User: The target is an RNA polymerase sigma-70 region 2 domain-containing protein from Desulfosporosinus.

Target sequence: MNVYITAVYTLCSSILGGAGTTEDIEECTSDVFYMAWKSVDKYDTHRAKLRTWVLMIAKYVALERRRTLMLKVNNLPFNEEIITLKIQETMFSTIEARETLQSALNTLTVQERELIYRRYFLDESIKDLVNCYGLSRQSIDNRLWRAKKSLKDFFKTRNEGG

Starting minibinder: SPPREGDDPMIEFMRQGALGHVRAGNAPNLYVVLRFLSNFADTLPEVEQVIDIIEDLLELIEDMDDPEVREVLEELLEIFEEKRRRLQ

The predicted pose of the binder on its target:
Amino acid sequence: MNVYITAVYTLCSSILGGAGTTEDIEECTSDVFYMAWKSVDKYDTHRAKLRTWVLMIAKYVALERRRTLMLKVNNLPFNEEIITLKIQETMFSTIEARETLQSALNTLTVQERELIYRRYFLDESIKDLVNCYGLSRQSIDNRLWRAKKSLKDFFKTRNEGG
Amino acid sequence: SPPREGDDPMIEFMRQGALGHVRAGNAPNLYVVLRFLSNFADTLPEVEQVIDIIEDLLELIEDMDDPEVREVLEELLEIFEEKRRRLQ
């Protein structure tokens, strides 16, 4: 388990960033290993390697804790600055690439950026997004498709020297 | 130059992030980048593009002693290969 602690901590930190404290990240990390230990007899080597299985638990635990933190402490809308910075730092090691991502995200509306973040970065299901926004599945799908297209168009134009 | 036919320019941009993390040995952040792509890539050409990226990265690290990075790449490759099968 010690060999995985850094990976679990980093994944928990990535998911809880902007919503939780360092103590929340540490508690989440501890909960992941506790849950993995309790569930080890359910681990199926034919479905996943042990590391993969532990990281799947980490994703689940961190996402549930993030939902709890967002509901309990702050019911405010998407905090664009904190979440955008966390995405940039996680996705890219260079300032130039981070600035490029920011420029791409600036082509989206605030709601589109939130949907991209929640769906693609936080791995929230379409079902959860439907429930959260009170929109139809088709409406969420269409908005994600449009946001995805806008991002593709930004990078297509940039690659063509425009 | 423009991306090749079937290449998604956003996915190609994300290659930079993945490559940087591989070079730095940052397995946890590599995992997050590839998980992002697993949710972003939902058509067969997009999934095949990500598979190509992961295979290129596996080739890059073939002689490197970085078992955590290798394991992340292999794990996500398996996920994308399963996704490709479902789309075919």
């Amino acid at each position: 388990m010690n060999v995985y602690i850094t990976a679990v901590y980093t994944l928990c930190s990535s998911i809880l960033g902007g919503a939780g404290t360092t103590e929340d990240i540490e508690e989440c990390t501890s909960d992941v290993f506790y849950m993995a230990w309790k569930s080890v007899d359910k681990y199926d080597t034919h479905r996943a390697k042990l590391r993969t299985w532990v990281l799947m638990i980490a994703k689940y635990v961190a996402l549930e804790r993030r939902r709890t933190l967002m509901l309990k402490v702050n019911n405010l809308p998407f905090n664009e600055e904190i979440i955008t910075l966390k995405i940039q730092e996680t996705m890219f090691s260079t300032i130039e690439a981070r600035e490029t991502l920011q420029s791409a995200l600036n082509t989206l509306t605030v709601q589109e950026r939130e949907l991209i973040y929640r769906r693609y970065f936080l791995d929230e299901s379409i079902k959860d997004l439907v429930n959260c926004y009170g929109l139809s599945r088709q409406s969420i799908d269409n908005r994600l498709w449009r946001a995805k297209k806008s991002l593709k168009d930004f990078f297509k134009t940039r690659n063509e020297g425009g | 130059s423009p991306p090749r036919e079937g290449d998604d320019p956003m996915i190609e941009f994300m290659r930079q992030g993945a490559l940087g993390h591989v070079r730095a040995g940052n397995a946890p952040n590599l995992y997050v980048v590839l998980r992002f792509l697993s949710n972003f890539a939902d058509t067969l050409p997009e999934v095949e593009q990500v598979i190509d990226i992961i295979e290129d990265l596996l080739e890059l690290i073939e002689d490197m002693d970085d078992p955590e990075v290798r394991e992340v790449l292999e794990e996500l490759l398996e996920i994308f290969e399963e996704k490709r099968r479902r789309l075919q």

Reply: Every structure and binding effect described here is computed rather than measured.

User: Does the binder gain or lose affinity with H21Y+P28E?

Reply: It is predicted to lose affinity. Like H21, Y21 hydrogen-bonds to the target's backbone around T90, and E28 touches target T6 and A7 where proline touched A7 and T10. However, binder N29 and Y31 lose their packing on target T90 and L11, so the start of helix 2 may sit less snugly. The starting design remains the running best.

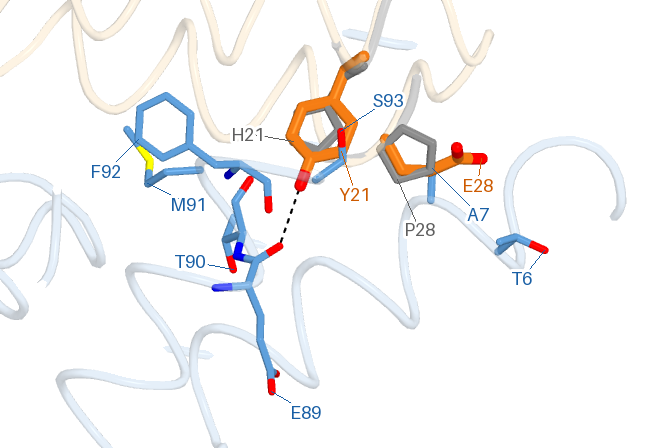
H21Y+P28E near target T6, A7 and E89 to S93, with old side chains gray, new ones orange and target residues blue. Only one of the repeated predictions is pictured each time, with dashes for its possible hydrogen bonds; only those that persist from model to model count as bonds in the text.

User: Would M10V+F13I hurt how this binder sticks to the target?

Reply: Yes, it's predicted to hurt badly. Both positions lie in binder helix 1. V10 keeps methionine's contacts with target L151 and F155. F13 spans target F92, A97, T100, L101 and F155, whereas I13 reaches only F92 and F155. The smaller side chains probably underfill this hydrophobic patch, and the pair is dropped.

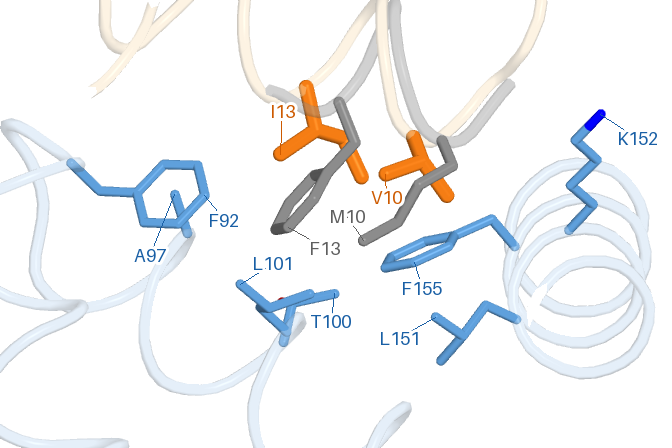
M10V+F13I with target F92, A97, T100, L101, L151 and F155.

User: Tell me whether Y31K+F40Y affects binding.

Reply: It seems to: predicted binding weakens, so neither is kept. In helix 2, Y31 rests on target L11, while K31 finds no lasting partner. Y40 retains phenylalanine's contacts with target K148 and K152 but leaves Y120, and the binder shifts position. Either replacement could be responsible.

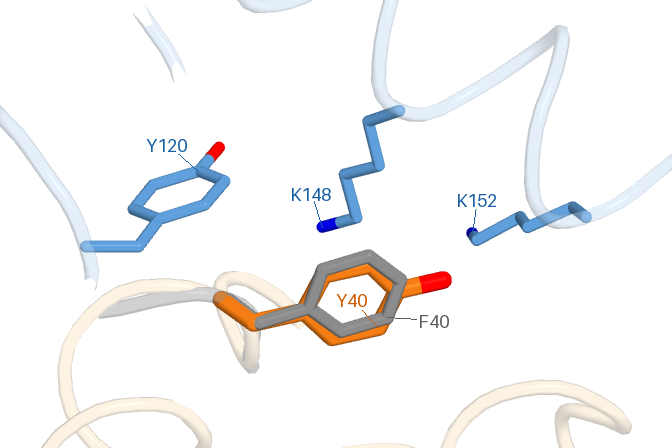
F40Y with target Y120, K148 and K152, the old binder overlaid on the new pose.

User: What's the effect of P2R+V72F on binding?

Reply: Negative, as modelled, and the pair is set aside. Binder position 2 makes no stable target contact either way. In helix 4, F72 reaches target R51, which valine does not, but binder E71 loses R51. Binder Y31 also leaves target L11 for A7 and R51. These exchanges don't clearly explain the loss.

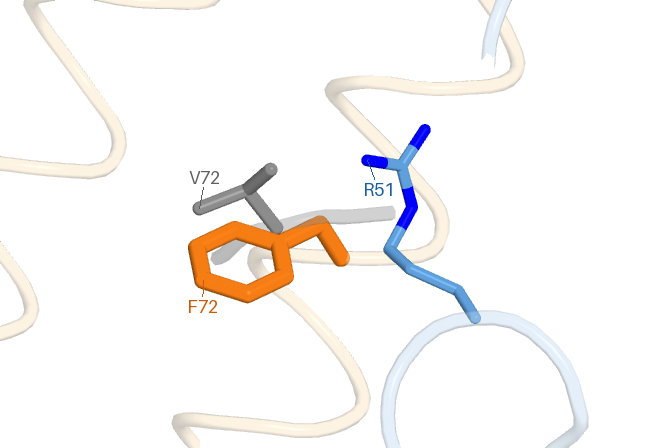
V72F beside target R51.

User: Sort F36W+E46Y into one of three bins: stronger binder, weaker binder, or no change.

Reply: Weaker binder, by prediction, so the running best stands. W36 touches target M91, Y120 and F121 just as F36 does. In helix 3, E46 forms salt bridges with target K148 and K152, and Y46 offers only a hydrogen bond to K152. Losing that charge pairing is a plausible cost, though the bulkier tryptophan may contribute.

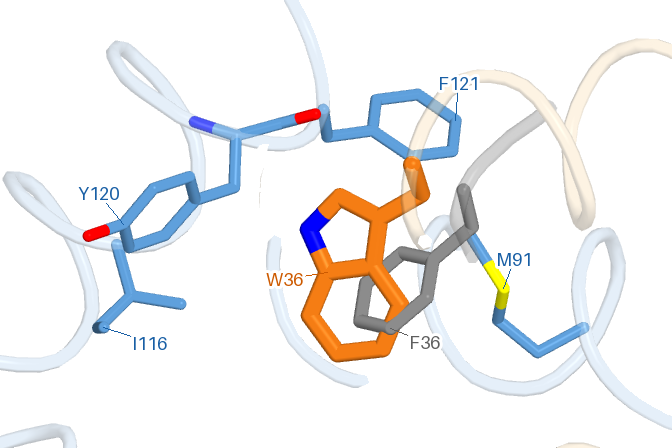
F36W with target M91, I116, Y120 and F121.

User: Explain whether Y31F+E46K gains or loses affinity compared with the running best.

Reply: It loses predicted affinity and is not carried forward. F31 lies against target M56 and K59 instead of L11. K46 trades glutamate's salt bridges for a positive charge next to target K148, and binder D8 loses its salt bridge to K152. Both designs that remove E46 fare worse, suggesting that these lysines favor an acidic partner.

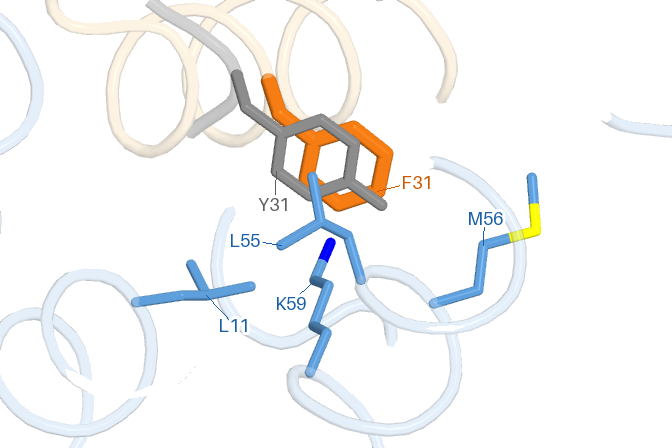
Y31F with target L11, L55, M56 and K59.

User: Would M14L+F40Y hurt binding?

Reply: No, it's expected to help, and this becomes the running best. In helix 1, L14 covers target M91 and F92 as methionine does. Y40 keeps Y120 and K148, including its backbone hydrogen bond to K148, but lets go of K152. These contacts don't explain the gain, and neither replacement can take sole credit. Still, Y40 can evidently be accommodated, which casts suspicion on Y31K in the earlier pairing.

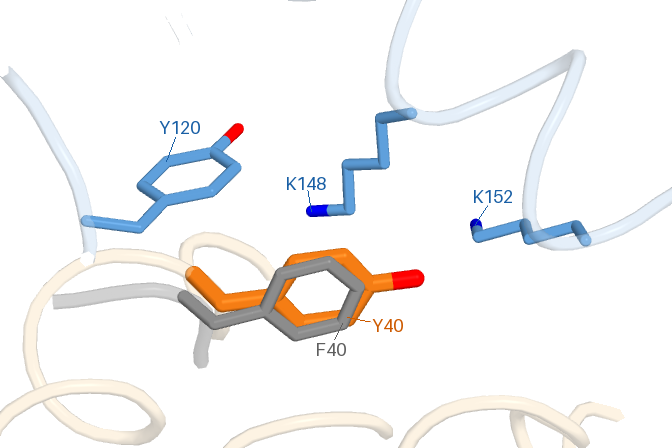
F40Y with target Y120, K148 and K152.

User: Does D8S+V32K affect how the binder binds?

Reply: It appears to: modelled binding weakens sharply, and the pair is discarded. D8, in the loop before helix 1, forms a salt bridge with target K152, while S8 has no lasting contact. In helix 2, V32 sits on target T90 and F121, but K32 keeps only T90, and the binder shifts. Both the lost charge pair and a lysine beside a hydrophobic surface could matter.

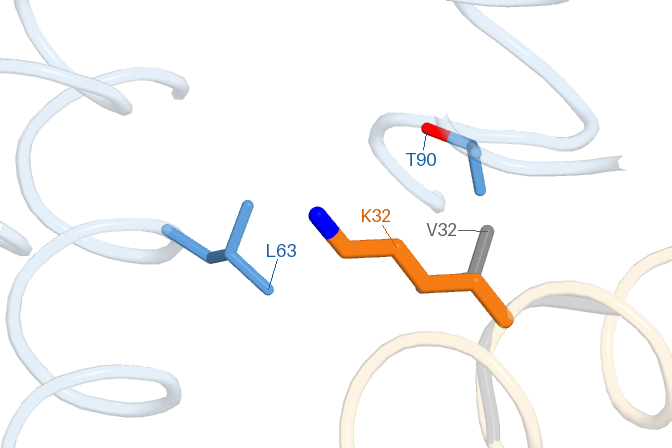
V32K with target L63 and T90, the old binder overlaid on the new pose.

User: What does E68L+E75Q do to binding?

Reply: Neutral, in the prediction, so the running best stays. Both are in helix 4. There, E68 touches target V3 and forms a salt bridge with R51, whereas L68 lies against R51 and L55. Q75 keeps glutamate's contact with target T52. The salt bridge seems dispensable, or the new hydrophobic contact offsets its loss.

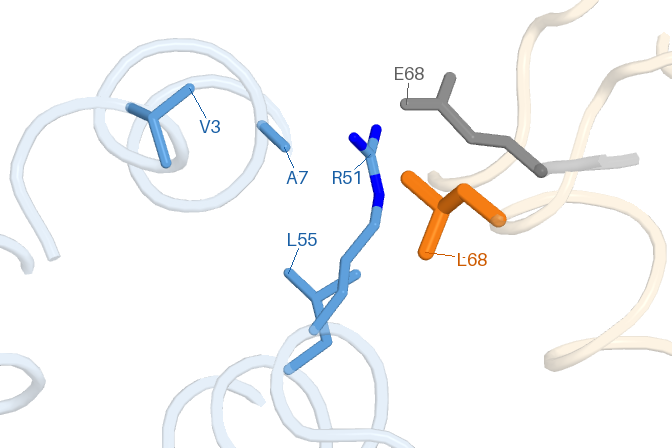
E68L with target V3, A7, R51 and L55.

User: Is D8L+D42Y a stronger binder, a weaker binder, or no change?

Reply: A much weaker binder, as computed, and it is dropped. L8 loses aspartate's hold on target K152. In the loop after helix 2, Y42 still touches target K148 but cannot form D42's salt bridge. Both designs lacking D8 fall steeply, which suggests its charge matters, although neither changes it alone.

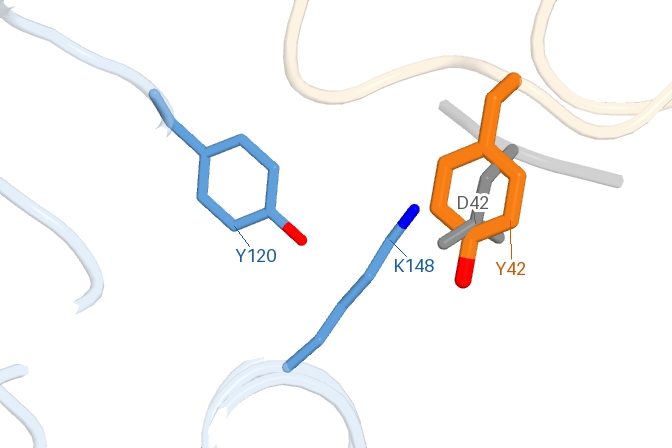
D42Y with target Y120 and K148.

User: Does V32H+E68Y gain or lose affinity?

Reply: Neither; predicted affinity is roughly conserved, and the running best is unchanged. H32 preserves valine's contacts with target T90 and F121 and adds S14. Y68 keeps target V3 but gives up R51. Position 32 can apparently take a polar ring that still reaches F121, and E68's salt bridge again looks optional.

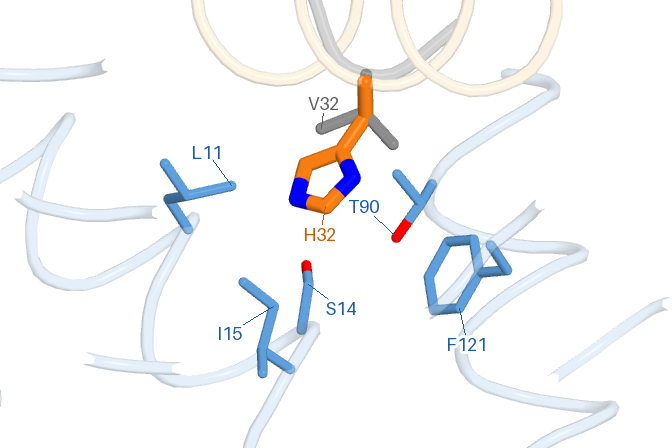
V32H with target L11, S14, I15, T90 and F121.

User: Would F13I+E71A hurt the binder's hold on the target?

Reply: Yes, the predicted loss is large, and neither is kept. Of the target patch under F13, I13 retains only F155. In helix 4, E71 touches target K49 and R51 and hydrogen-bonds to T52's backbone, while A71 merely grazes R51. That may add to the cost, but both designs with F13I fall sharply, pointing to the missing ring.

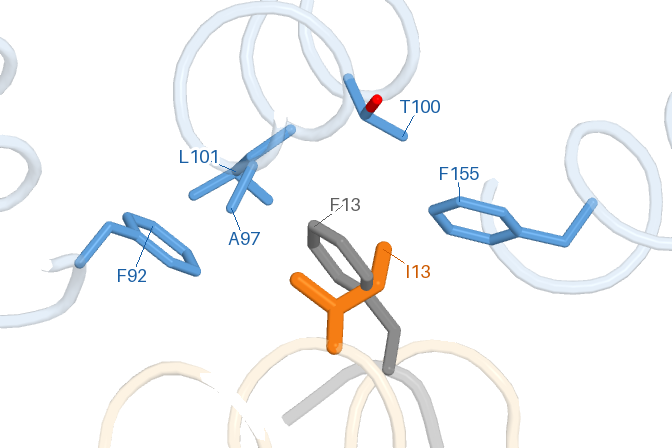
F13I with target F92, A97, T100, L101 and F155.

User: Tell me whether P28K+R35K changes binding.

Reply: It seems to: computed binding weakens, so the running best stands. Both lie in helix 2. K35 keeps arginine's salt bridge to target D123 and avoids its closeness to the like-charged K59. K28, however, loses proline's packing on target A7 and T10. As with P28E, losing this compact, rigid residue may unsettle the start of the helix.

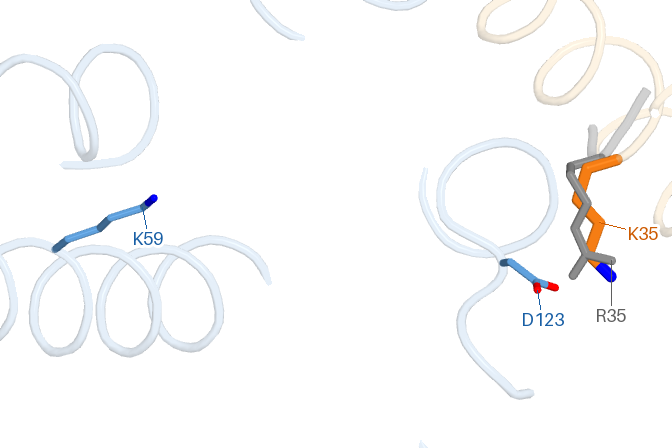
R35K with target K59 and D123.

User: What's the effect of G17K+F36R?

Reply: Negative, and strongly so in the prediction, so both are dropped. In helix 1, G17 only brushes target M91 and F92, while K17 gains a salt bridge to E89 and a hydrogen bond to M91's backbone. R36 bonds to target D123 and F121's backbone but abandons phenylalanine's packing on M91, I116, Y120 and F121. The binder shifts. The new polar bonds probably cannot replace that hydrophobic contact, and K17 may also crowd the interface.

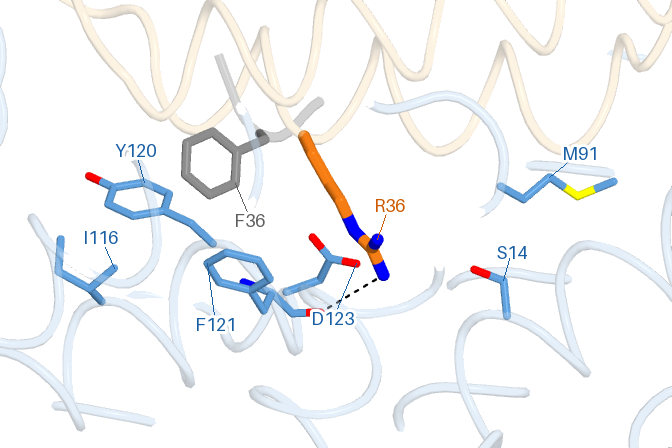
F36R with target M91, I116, Y120, F121 and D123.

User: Which bin does M10F+S38A belong in: stronger, weaker, or no change?

Reply: Stronger binder, by prediction, and it becomes the running best. F10 keeps methionine's contacts with target L151 and F155 and also reaches L101. Position 38 makes no stable target contact as serine or alanine. Fuller hydrophobic packing is the likely reason, though alanine could also help by stabilizing helix 2.

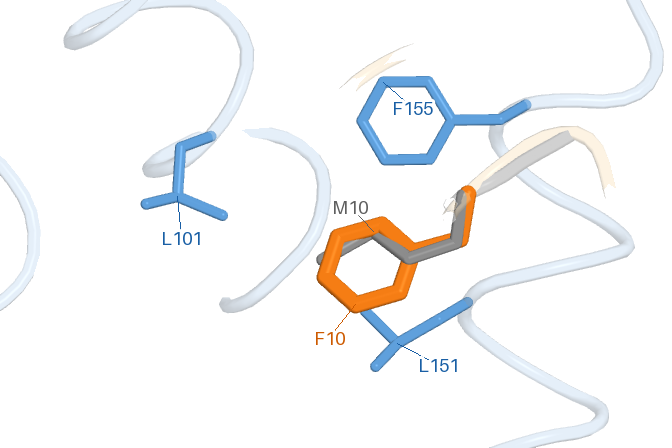
M10F with target L101, L151 and F155.

User: Which design is best overall, and what does this target want from a binder?

Reply: The best predicted design carries M10F+M14L+S38A+F40Y: SPPREGDDPFIEFLRQGALGHVRAGNAPNLYVVLRFLANYADTLPEVEQVIDIIEDLLELIEDMDDPEVREVLEELLEIFEEKRRRLQ

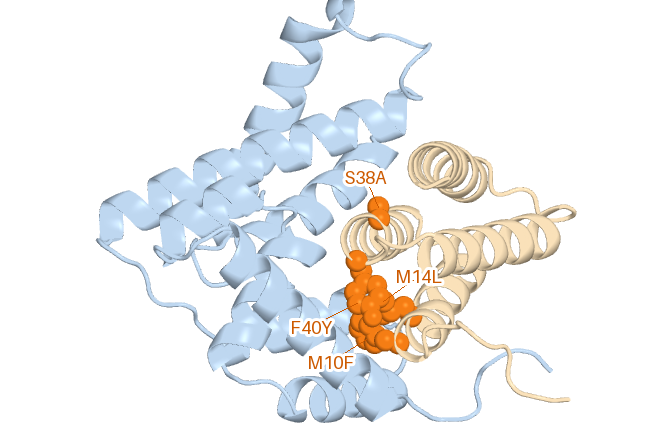
The final complex, with the target pale blue, the binder pale orange and side chains that differ from the start as orange spheres.

The predictions favor a hydrophobic center on binder helices 1 and 2. F10 and F13 cover the target patch around L101 and F155, L14 meets M91 and F92, F36 lies on M91, I116, Y120 and F121, and Y40 meets Y120 and K148.

Around that center, they favor acidic residues at binder positions 8, 42 and 46, facing target K148 and K152, and a positive residue at 35 for target D123. H21 hydrogen-bonds to the target's backbone, and P28 and Y31 seem worth keeping. Positions 68 and 75 look more tolerant, and 32 accepts valine or histidine.

Since every replacement comes paired, individual roles remain inferences. The predictions argue against shrinking F13, putting positive charges at 28, 31, 32 or 36, and removing the acidic side chains that face the target's K148 and K152.